# Antibody Fv variants against Pseudomonas DNA polymerase III subunit delta

The target was DNA polymerase III subunit delta from Pseudomonas: MNQHDQAAGLRQWAQQRVAQPTLMLFGSAKEAALAEQTLERWHRQGQRWVGDPACWQVRAVDNYRSDLPERWGVWIDSDLDAFRRTFTTLRRLREQGGPVQVLALHAGFAQQGLLNNLREAVQRYLGVRLLLITETHT

Starting Fv, with heavy (HC) and light (LC) chains each numbered sequentially: VH: QVELVQSGAEVKKPGESLKISCKGSGYTFTRGYIGWVRQAPGKGLEWMGEIYPGNSNTRYSPSFQGQVTISADKSISTAYLQWSSLKASDTAMYYCAREKRIGFEYDYWGQGTLVTVSS VL: DIALTQPASVSGSPGQSITISCTGTSSDIKELELVSWYQQHPGKAPKLMIYEVSKRPSGVSNRFSGSKSGNTASLTISGLQAEDEADYYCSSIDLSKASLVFGGGTKLTVL

This is the structural model for those sequences.
Amino acid sequence: MNQHDQAAGLRQWAQQRVAQPTLMLFGSAKEAALAEQTLERWHRQGQRWVGDPACWQVRAVDNYRSDLPERWGVWIDSDLDAFRRTFTTLRRLREQGGPVQVLALHAGFAQQGLLNNLREAVQRYLGVRLLLITETHT
Amino acid sequence: QVELVQSGAEVKKPGESLKISCKGSGYTFTRGYIGWVRQAPGKGLEWMGEIYPGNSNTRYSPSFQGQVTISADKSISTAYLQWSSLKASDTAMYYCAREKRIGFEYDYWGQGTLVTVSS
Amino acid sequence: DIALTQPASVSGSPGQSITISCTGTSSDIKELELVSWYQQHPGKAPKLMIYEVSKRPSGVSNRFSGSKSGNTASLTISGLQAEDEADYYCSSIDLSKASLVFGGGTKLTVL
């Protein structure tokens, strides 16, 4: 994976310079609350693109519509069937004309190699760039 | 018309190196994946890995990681499968196959290269 | 890891319909993703018959159809003909390894 491409993808995804950015989440209201916690964690870890976490609006939806905000994310649970569920969700949303760049949110995986494999499969088979945040502390 | 032409059959001894080829024509070689599939005598198909020749991005099945090298020379529209030290268990038919950029179906296949490794 | 299990053999008479199954064997996986089917006659390269579970490439007879329920995919051949006698392989994706996986293959005999 080319690190320049990943950094450029995140900058492009986050580049909409609005005072209150919206994260569209493919998921449930419970997962939206978890995503808010994840943005707070990334802020504490020094992810500057997050800015003030309280300024983000996280909206959970089941389906893509082209009139919705442009920043999209997906919540990834930690089990192996969760990877299949995530893949299926992204496949369905691509069939609906959905985004080609999607932020991955999760509770913090110990096994980053598994997330990298999911990213590779999603890129290869769906043409979707799954953006993974490198967390810098143990 | 899409065509994949593989190099001829090989008879080798254990420990020897080997590089077999797959030449693509009738399509833009740099815009399609080339996969390699093994079939041991009387056995089923095994996915070994694939390459996207446009950027040389290469993936391997865990069973074959470190066992073979997949490469391509886009100037001559050719993909390669290479062993540094053959084993008798490498005796098999080896197919190359092309895949559309999005999807995982192999829609065009080479004729196969039979590799026989015996003492 | 996902493995795909197929019956070793199936048989049918000309004119009949037969179904070949392909089942994922991991208890952690509830559903297969992106299933393809390949036909292979003796001495020949495989031929793509079905992709994306149920789609047929141009030139493949509508006697071949695919479906999926949970972690089991099925290939159905209707109006069985002698030339359908071949080996059949399913394939799917192991997302944890970003790898393509083939089933073990099914020998179809036309009686």
């Amino acid at each position: 994976m080319n690190q320049h491409d990943q950094a450029a993808g995140l900058r492009q995804w986050a580049q909409q310079r609005v005072a209150q950015p919206t994260l569209m989440l493919f998921g449930s209201a419970k997962e939206a609350a978890l995503a808010e916690q994840t943005l707070e964690r990334w802020h504490r870890q020094g992810q500057r693109w997050v800015g003030d976490p309280a300024c983000w609006q996280v909206r959970a939806v089941d389906n893509y519509r082209s009139d919705l905000p442009e920043r999209w994310g997906v919540w990834i649970d930690s089990d192996l069937d969760a990877f299949r569920r995530t893949f299926t969700t992204l496949r369905r949303l691509r069939e609906q004309g959905g985004p080609v760049q999607v932020l991955a949110l999760h509770a913090g995986f110990a096994q980053q190699g598994l997330l990298n494999n999911l990213r590779e499969a999603v890129q290869r088979y769906l043409g979707v760039r799954l953006l993974l945040i490198t967390e810098t502390h143990t | 018309q899409v065509e994949l032409v593989q190099s001829g059959a090989e008879v080798k001894k254990p420990g020897e190196s080997l590089k077999i080829s797959c030449k693509g024509s009738g399509y833009t070689f740099t815009r399609g994946y080339i996969g390699w599939v093994r079939q041991a005598p009387g056995k089923g198909l095994e996915w070994m890995g694939e390459i996207y020749p446009g950027n040389s991005n290469t993936r391997y099945s865990p069973s074959f990681q470190g066992q073979v090298t997949i490469s391509a020379d886009k100037s001559i529209s050719t993909a390669y499968l290479q062993w540094s030290s053959l084993k008798a268990s490498d005796t098999a038919m080896y197919y190359c196959a092309r895949e559309k950029r999005i999807g995982f179906e192999y829609d065009y296949w080479g004729q196969g290269t039979l590799v026989t490794v015996s003492s | 890891d996902i493995a795909l299990t197929q019956p070793a053999s199936v048989s049918g008479s000309p004119g009949q319909s037969i179904t070949i199954s392909c089942t994922g064997t991991s208890s952690d996986i509830k559903e297969l993703e992106l299933v393809s089917w390949y036909q292979q006659h003796p001495g020949k390269a495989p031929k793509l018959m079905i992709y994306e579970v149920s789609k047929r490439p141009s030139g493949v007879s509508n006697r071949f159809s695919g479906s999926k329920s949970g972690n089991t995919a099925s290939l159905t051949i209707s109006g069985l003909q002698a030339e359908d006698e071949a080996d059949y392989y399913c394939s799917s994706i192991d997302l944890s390894k970003a790898s393509l996986v083939f089933g073990g293959g099914t020998k179809l005999t036309v009686l």

All structures and binding effects described here were predicted by computation, and none was measured.

## The CDR3 loops and their neighbours

The first mutant, LC Leu95→Trp in CDR-L3, was a far poorer predicted binder than the starting design, which remained the template, the best design so far. Leucine had rested against target Arg84 and Phe87. With tryptophan, no reliable complex could be modelled, perhaps because the indole was too bulky for that space.

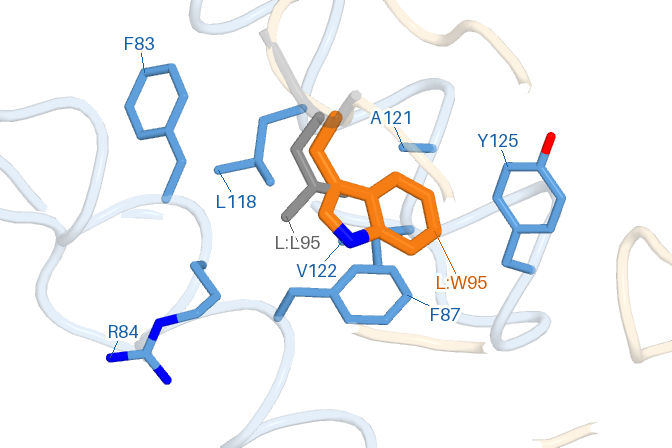
LC Leu95→Trp overlaid on the template's pose, with the old side chain gray, the new one orange and target residues, including Phe83, Arg84 and Phe87, blue. Here and below, any dashes link polar atoms that lie close in one sampled model; the text follows the consensus of the predictions, so the two can differ.

Combining HC Ile102→Pro, HC Phe104→Thr and LC Ile93→Pro decreased predicted affinity. Both isoleucines had touched target Tyr125, and HC Ile102 also reached Leu126 and Gly127, whereas HC Phe104 had no consistent partner. The mutant's placement was uncertain. Prolines may have distorted the CDR3 loops, but no replacement was tested alone.

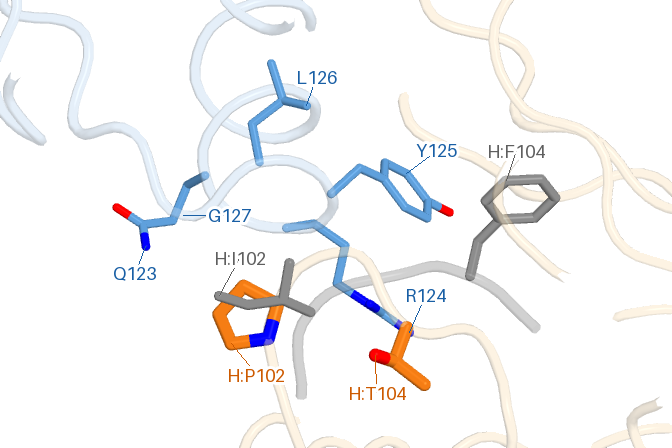
HC Ile102→Pro and Phe104→Thr near target Tyr125, Leu126 and Gly127.

HC Glu99→Arg, in CDR-H3, gave a better predicted binder and became the template. Glutamate had formed a salt bridge with target Arg124. Arginine instead hydrogen-bonded to that residue's backbone and lay against target Tyr125. CDR-H2 adjusted too: HC Asn57 gained a hydrogen bond to Arg124, while HC Arg59 packed against Arg124 and switched its hydrogen bond from Tyr125 to target Asn117. These gains apparently outweighed the lost bridge and the nearby like charge.

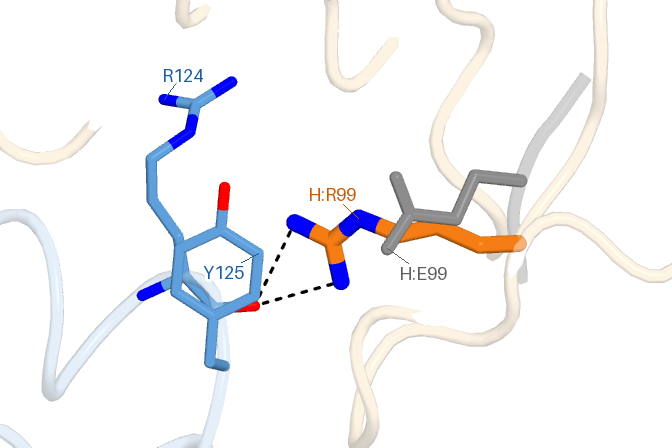
HC Glu99→Arg beside target Arg124 and Tyr125.

With HC Arg99→Asp, LC Glu33→Tyr and LC Leu95→Phe together, predicted affinity decreased sharply. The replacements removed the new arginine, a CDR-L1 glutamate bridging to target Arg84 and Arg91, and a leucine nestled against target Phe83, Arg84 and Phe87. No dependable pose emerged, and the three effects could not be separated.

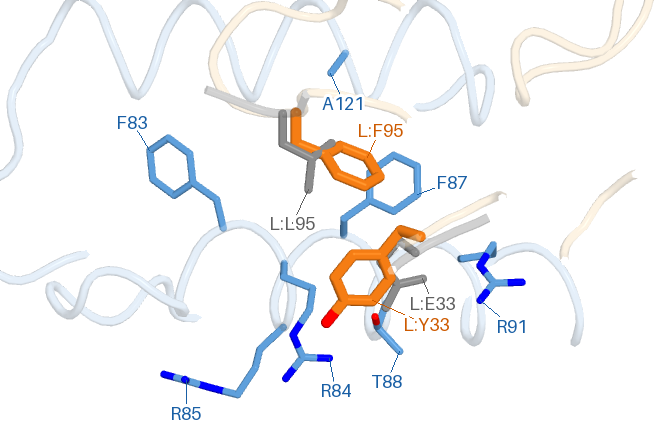
LC Glu33→Tyr and Leu95→Phe overlaid on the template's pose near target Arg84, Phe87 and Arg91.

The mutant carrying HC Glu50→Arg, LC Ile29→Ser and LC Lys30→Asn was a much poorer predicted binder. In the template, HC Glu50 of CDR-H2 formed a salt bridge with target Arg124, while in CDR-L1 Lys30 leaned on target Asp81 and Ile29 only grazed it. Charge reversal beside Arg124 was a plausible cause, though it was not isolated and the mutant had no trustworthy pose.

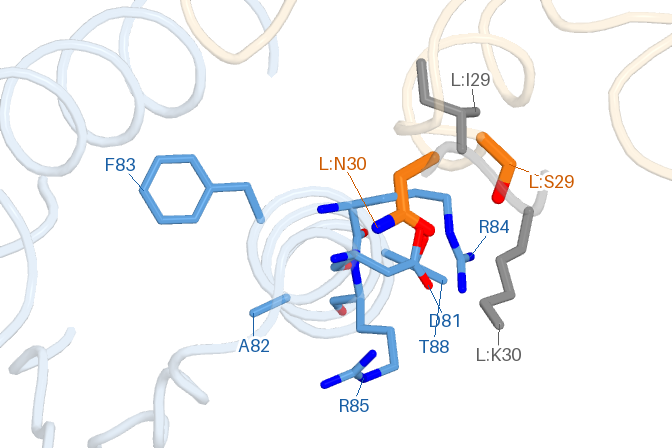
LC Ile29→Ser and Lys30→Asn overlaid on the template's pose near target Asp81 and Arg84.

LC Ala98→Met, in CDR-L3, caused a large decrease in predicted affinity. Alanine's methyl group had fitted against a target helix at Asn117, Glu120 and Ala121. The mutant could not be placed reliably, suggesting too little room for a long side chain.

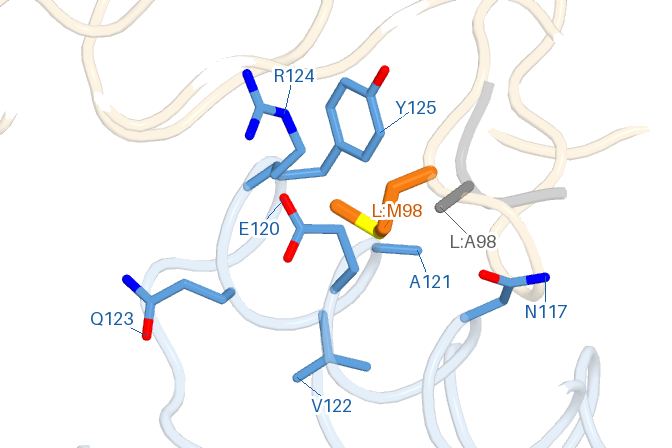
LC Ala98→Met overlaid on the template's pose at target Asn117, Glu120 and Ala121.

## Around target Tyr125 and Phe87

Predicted affinity was essentially unchanged by HC Ile102→Tyr, and the template kept isoleucine. Both side chains lay against target Leu126. Tyrosine also reached Gly127, and HC Phe104 gained contact with Leu126. However, HC Gly103 lost its backbone hydrogen bond to target Tyr125, and LC Glu33 lost its polar links to target Thr88 and Arg91. Gains and losses seemed to cancel.

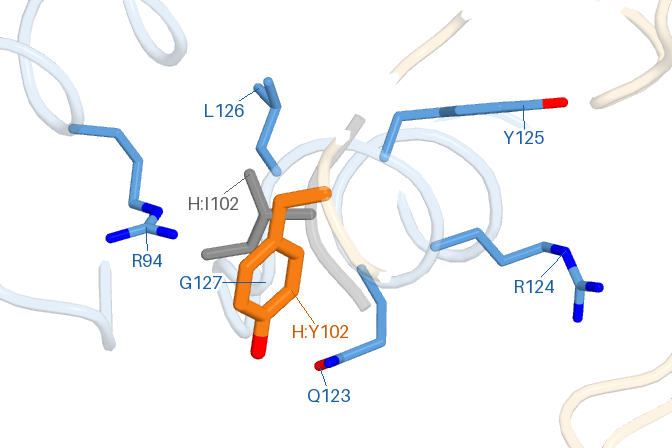
HC Ile102→Tyr near target Tyr125, Leu126 and Gly127.

LC Leu34→Glu, in CDR-L1, made a poorer predicted binder. Leucine had touched target Phe87 and Arg91. Glutamate formed a salt bridge with Arg91 but let go of Phe87. Although HC Phe104 picked up Phe87 and LC Leu100 met target Tyr125, the new ion pair probably did not repay the cost of putting a charge in a nonpolar patch.

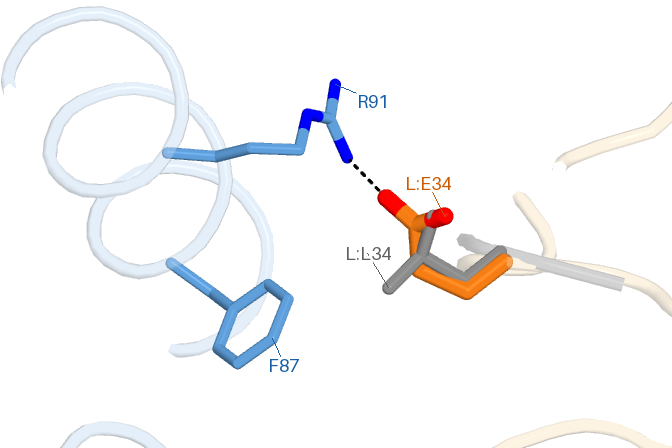
LC Leu34→Glu beside target Phe87 and Arg91.

After HC Gly103→Leu in CDR-H3, predicted affinity decreased steeply. Glycine had shared a main-chain hydrogen bond with target Tyr125, and the mutant yielded no convincing complex. So close an approach of two backbones may have left no space for a large side chain.

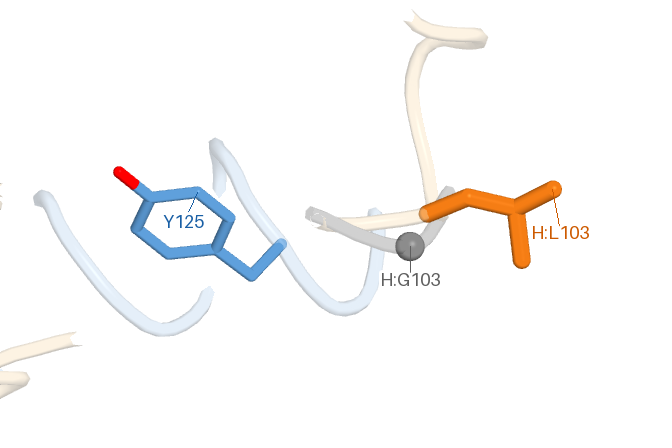
HC Gly103→Leu overlaid on the template's pose beside target Tyr125.

HC Arg59→Glu, in CDR-H2, produced a far poorer predicted binder. Arginine had hydrogen-bonded to target Asn117 and lain along Arg124. The mutant's binding mode was unresolved, but glutamate has a shorter reach and might have been repelled by nearby target Glu120.

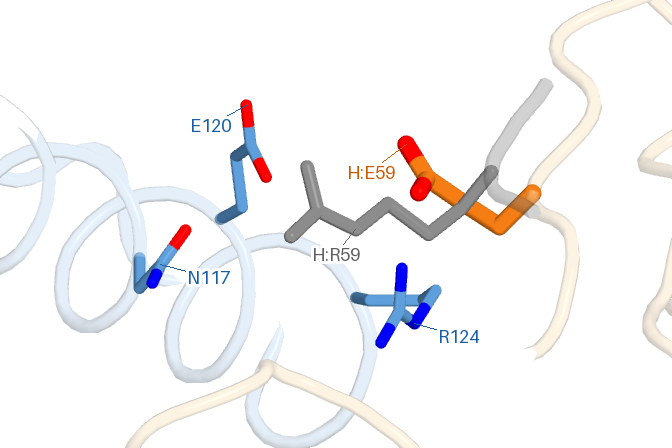
HC Arg59→Glu with target Asn117, Glu120 and Arg124.

The HC Gly103→Tyr mutant showed greatly decreased predicted affinity. As with leucine, there was no credible pose in which to look for the backbone bond to target Tyr125. The similar cost of aliphatic and aromatic side chains pointed to a need for glycine's small size or conformational freedom.

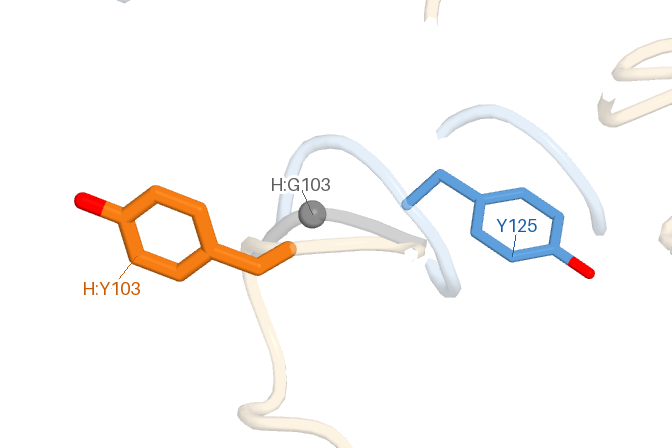
HC Gly103→Tyr overlaid on the template's pose beside target Tyr125.

## The target's Asn117 helix and the adjoining surface

Together, HC Ile51→Gln, HC Arg101→Asp and LC Ala98→Val increased predicted affinity, and all three entered the template. Both HC positions only brushed target Arg124, before and after. Valine kept alanine's contacts with target Asn117, Glu120 and Ala121. Elsewhere, HC Arg59 exchanged its bond to Asn117 for a salt bridge with Glu120, HC Phe104 reached target Leu126, and LC Asp28 left target Leu80. Valine may have filled its site more snugly, or aspartate may have suited the arginine-rich target, but neither was tested alone.

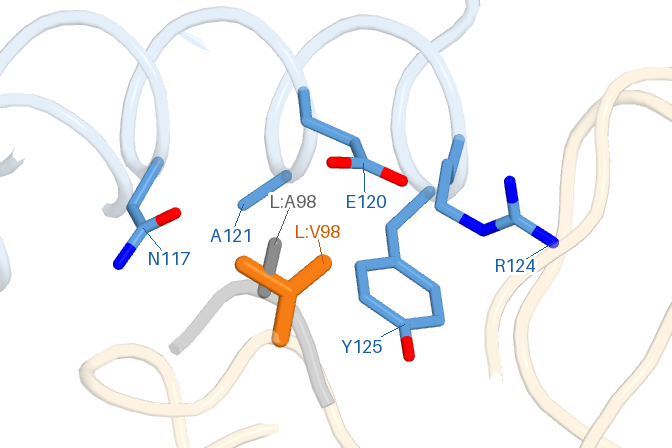
LC Ala98→Val against target Asn117, Glu120 and Ala121.

The reversal HC Gln51→Ile, in CDR-H2, left predicted affinity about level, so glutamine stayed. Only a marginal contact with target Arg124 disappeared. This implied that the preceding gain had come from HC Asp101, LC Val98 or both.

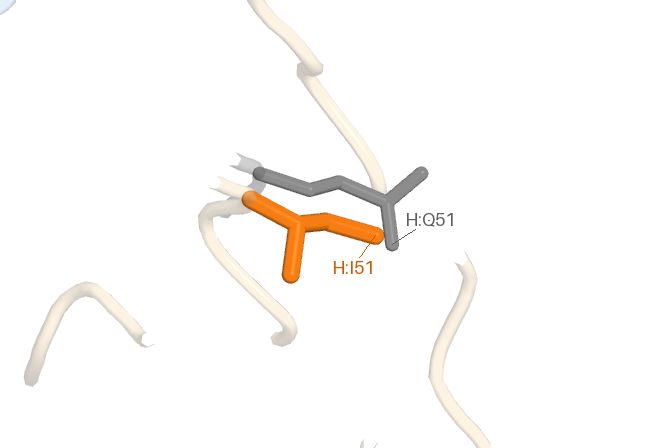
HC Gln51→Ile, with no target residue near enough to be drawn.

HC Phe104→Ala, in CDR-H3, yielded a better predicted binder, which became the template. Phenylalanine had touched target Tyr125 and Leu126, whereas alanine kept only Tyr125. Meanwhile, LC Glu33 gained packing against target Phe87, Thr88 and Arg91. Removing the ring may have let the light chain settle more closely onto that helix.

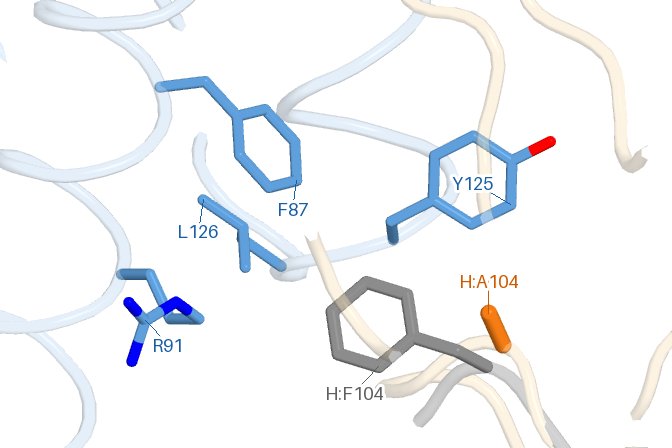
HC Phe104→Ala among target Phe87, Arg91, Tyr125 and Leu126.

The combination of HC Asn57→Asp, LC Glu33→Leu and LC Val98→Gly was a far poorer predicted binder. HC Asp57 lost asparagine's hydrogen bond to target Arg124, and the bridge from HC Glu50 to that arginine also broke. LC Leu33 touched target Arg84 and Phe87 but could not reproduce glutamate's polar bonds to Thr88 and Arg91. LC Gly98 gave up valine's packing on the helix. A new salt bridge from LC Lys55 to target Glu95 evidently did not compensate, and no single replacement could be blamed.

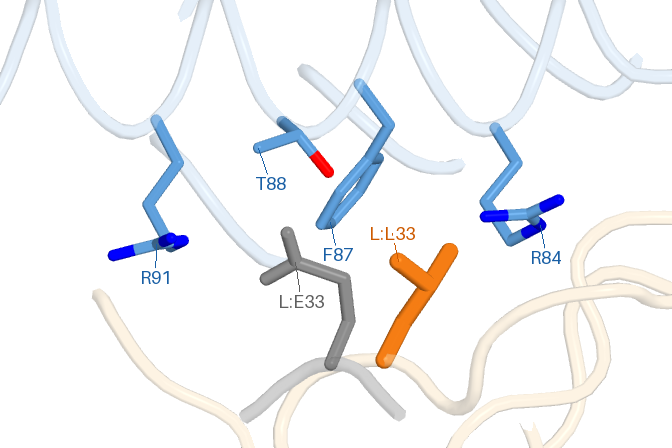
LC Glu33→Leu near target Arg84, Phe87, Thr88 and Arg91.

With HC Arg99→Trp, predicted affinity decreased. Tryptophan lay against target Arg124 and Tyr125 but lacked arginine's hydrogen bond to the Arg124 backbone. HC Asn57 also lost its bond to Arg124, and LC Leu34 its contact with target Arg91, although HC Gly103 and LC Ser99 gained backbone hydrogen bonds. As in the comparison with glutamate, this position seemed to favor a long, flexible hydrogen-bond donor.

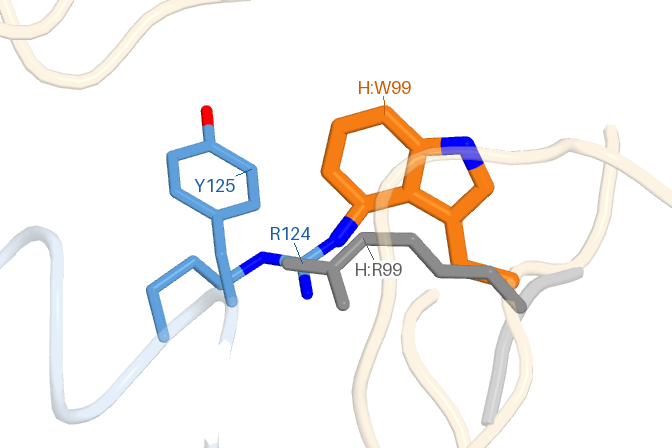
HC Arg99→Trp beside target Arg124 and Tyr125.

LC Val98→His gave a poorer predicted binder. Histidine retained valine's packing partners and added hydrogen bonds to target Asn117, while the loop's backbone bonded to target Tyr125. In CDR-L1, however, LC Lys30 and Glu33 lost their packing on target Asp81 and Thr88, respectively. The larger side chain may have shifted the light chain, consistent with the crowding suspected for methionine.

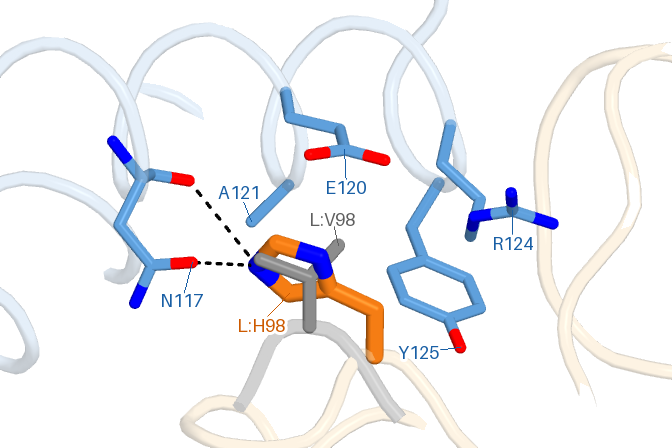
LC Val98→His near target Asn117, Glu120, Ala121 and Tyr125.

## The interface as a whole

The best design carried HC Ile51→Gln, Glu99→Arg, Arg101→Asp and Phe104→Ala, together with LC Ala98→Val. It was a far better predicted binder than the start, and its interface was modelled with confidence.

Final Fv: VH: QVELVQSGAEVKKPGESLKISCKGSGYTFTRGYIGWVRQAPGKGLEWMGEQYPGNSNTRYSPSFQGQVTISADKSISTAYLQWSSLKASDTAMYYCARRKDIGAEYDYWGQGTLVTVSS VL: DIALTQPASVSGSPGQSITISCTGTSSDIKELELVSWYQQHPGKAPKLMIYEVSKRPSGVSNRFSGSKSGNTASLTISGLQAEDEADYYCSSIDLSKVSLVFGGGTKLTVL

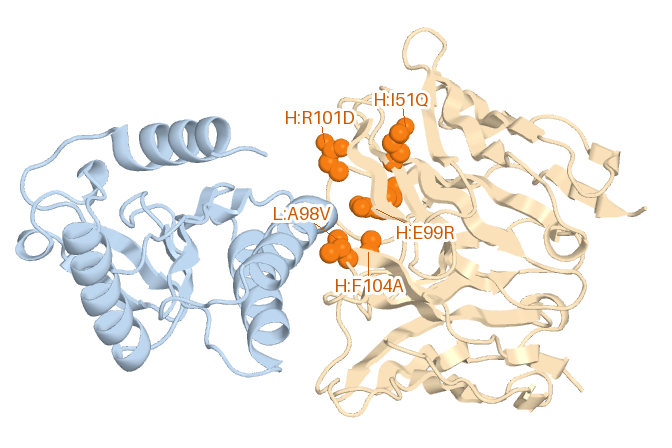
The final complex, with the target pale blue, the binder pale orange and side chains that differ from the start as orange spheres.

The predictions favored a binder that held two neighbouring patches. At target Arg124 and Tyr125, the heavy chain surrounded the arginine with an aromatic ring (Tyr33), an acid (Glu50) and an amide (Asn57). It also engaged the target backbone through Arg99 and Gly103. Arginine was preferred to glutamate at HC 59 and alanine to phenylalanine at HC 104, while HC 102 accepted isoleucine or tyrosine against target Leu126.

Around target Phe87, the favored light chain placed aliphatic Leu34, Ile93 and Leu95 against the ring, with acidic Glu31 and Glu33 pairing with target Arg84 and Arg91. Facing the Asn117 helix, LC 98 did best with a small nonpolar side chain.

The predictions argued against bulky residues at LC 95, LC 98 and HC 103, and against acids at LC 34, HC 59 and HC 99. An added salt bridge or hydrogen bond did not ensure higher predicted affinity when existing packing was lost along with it.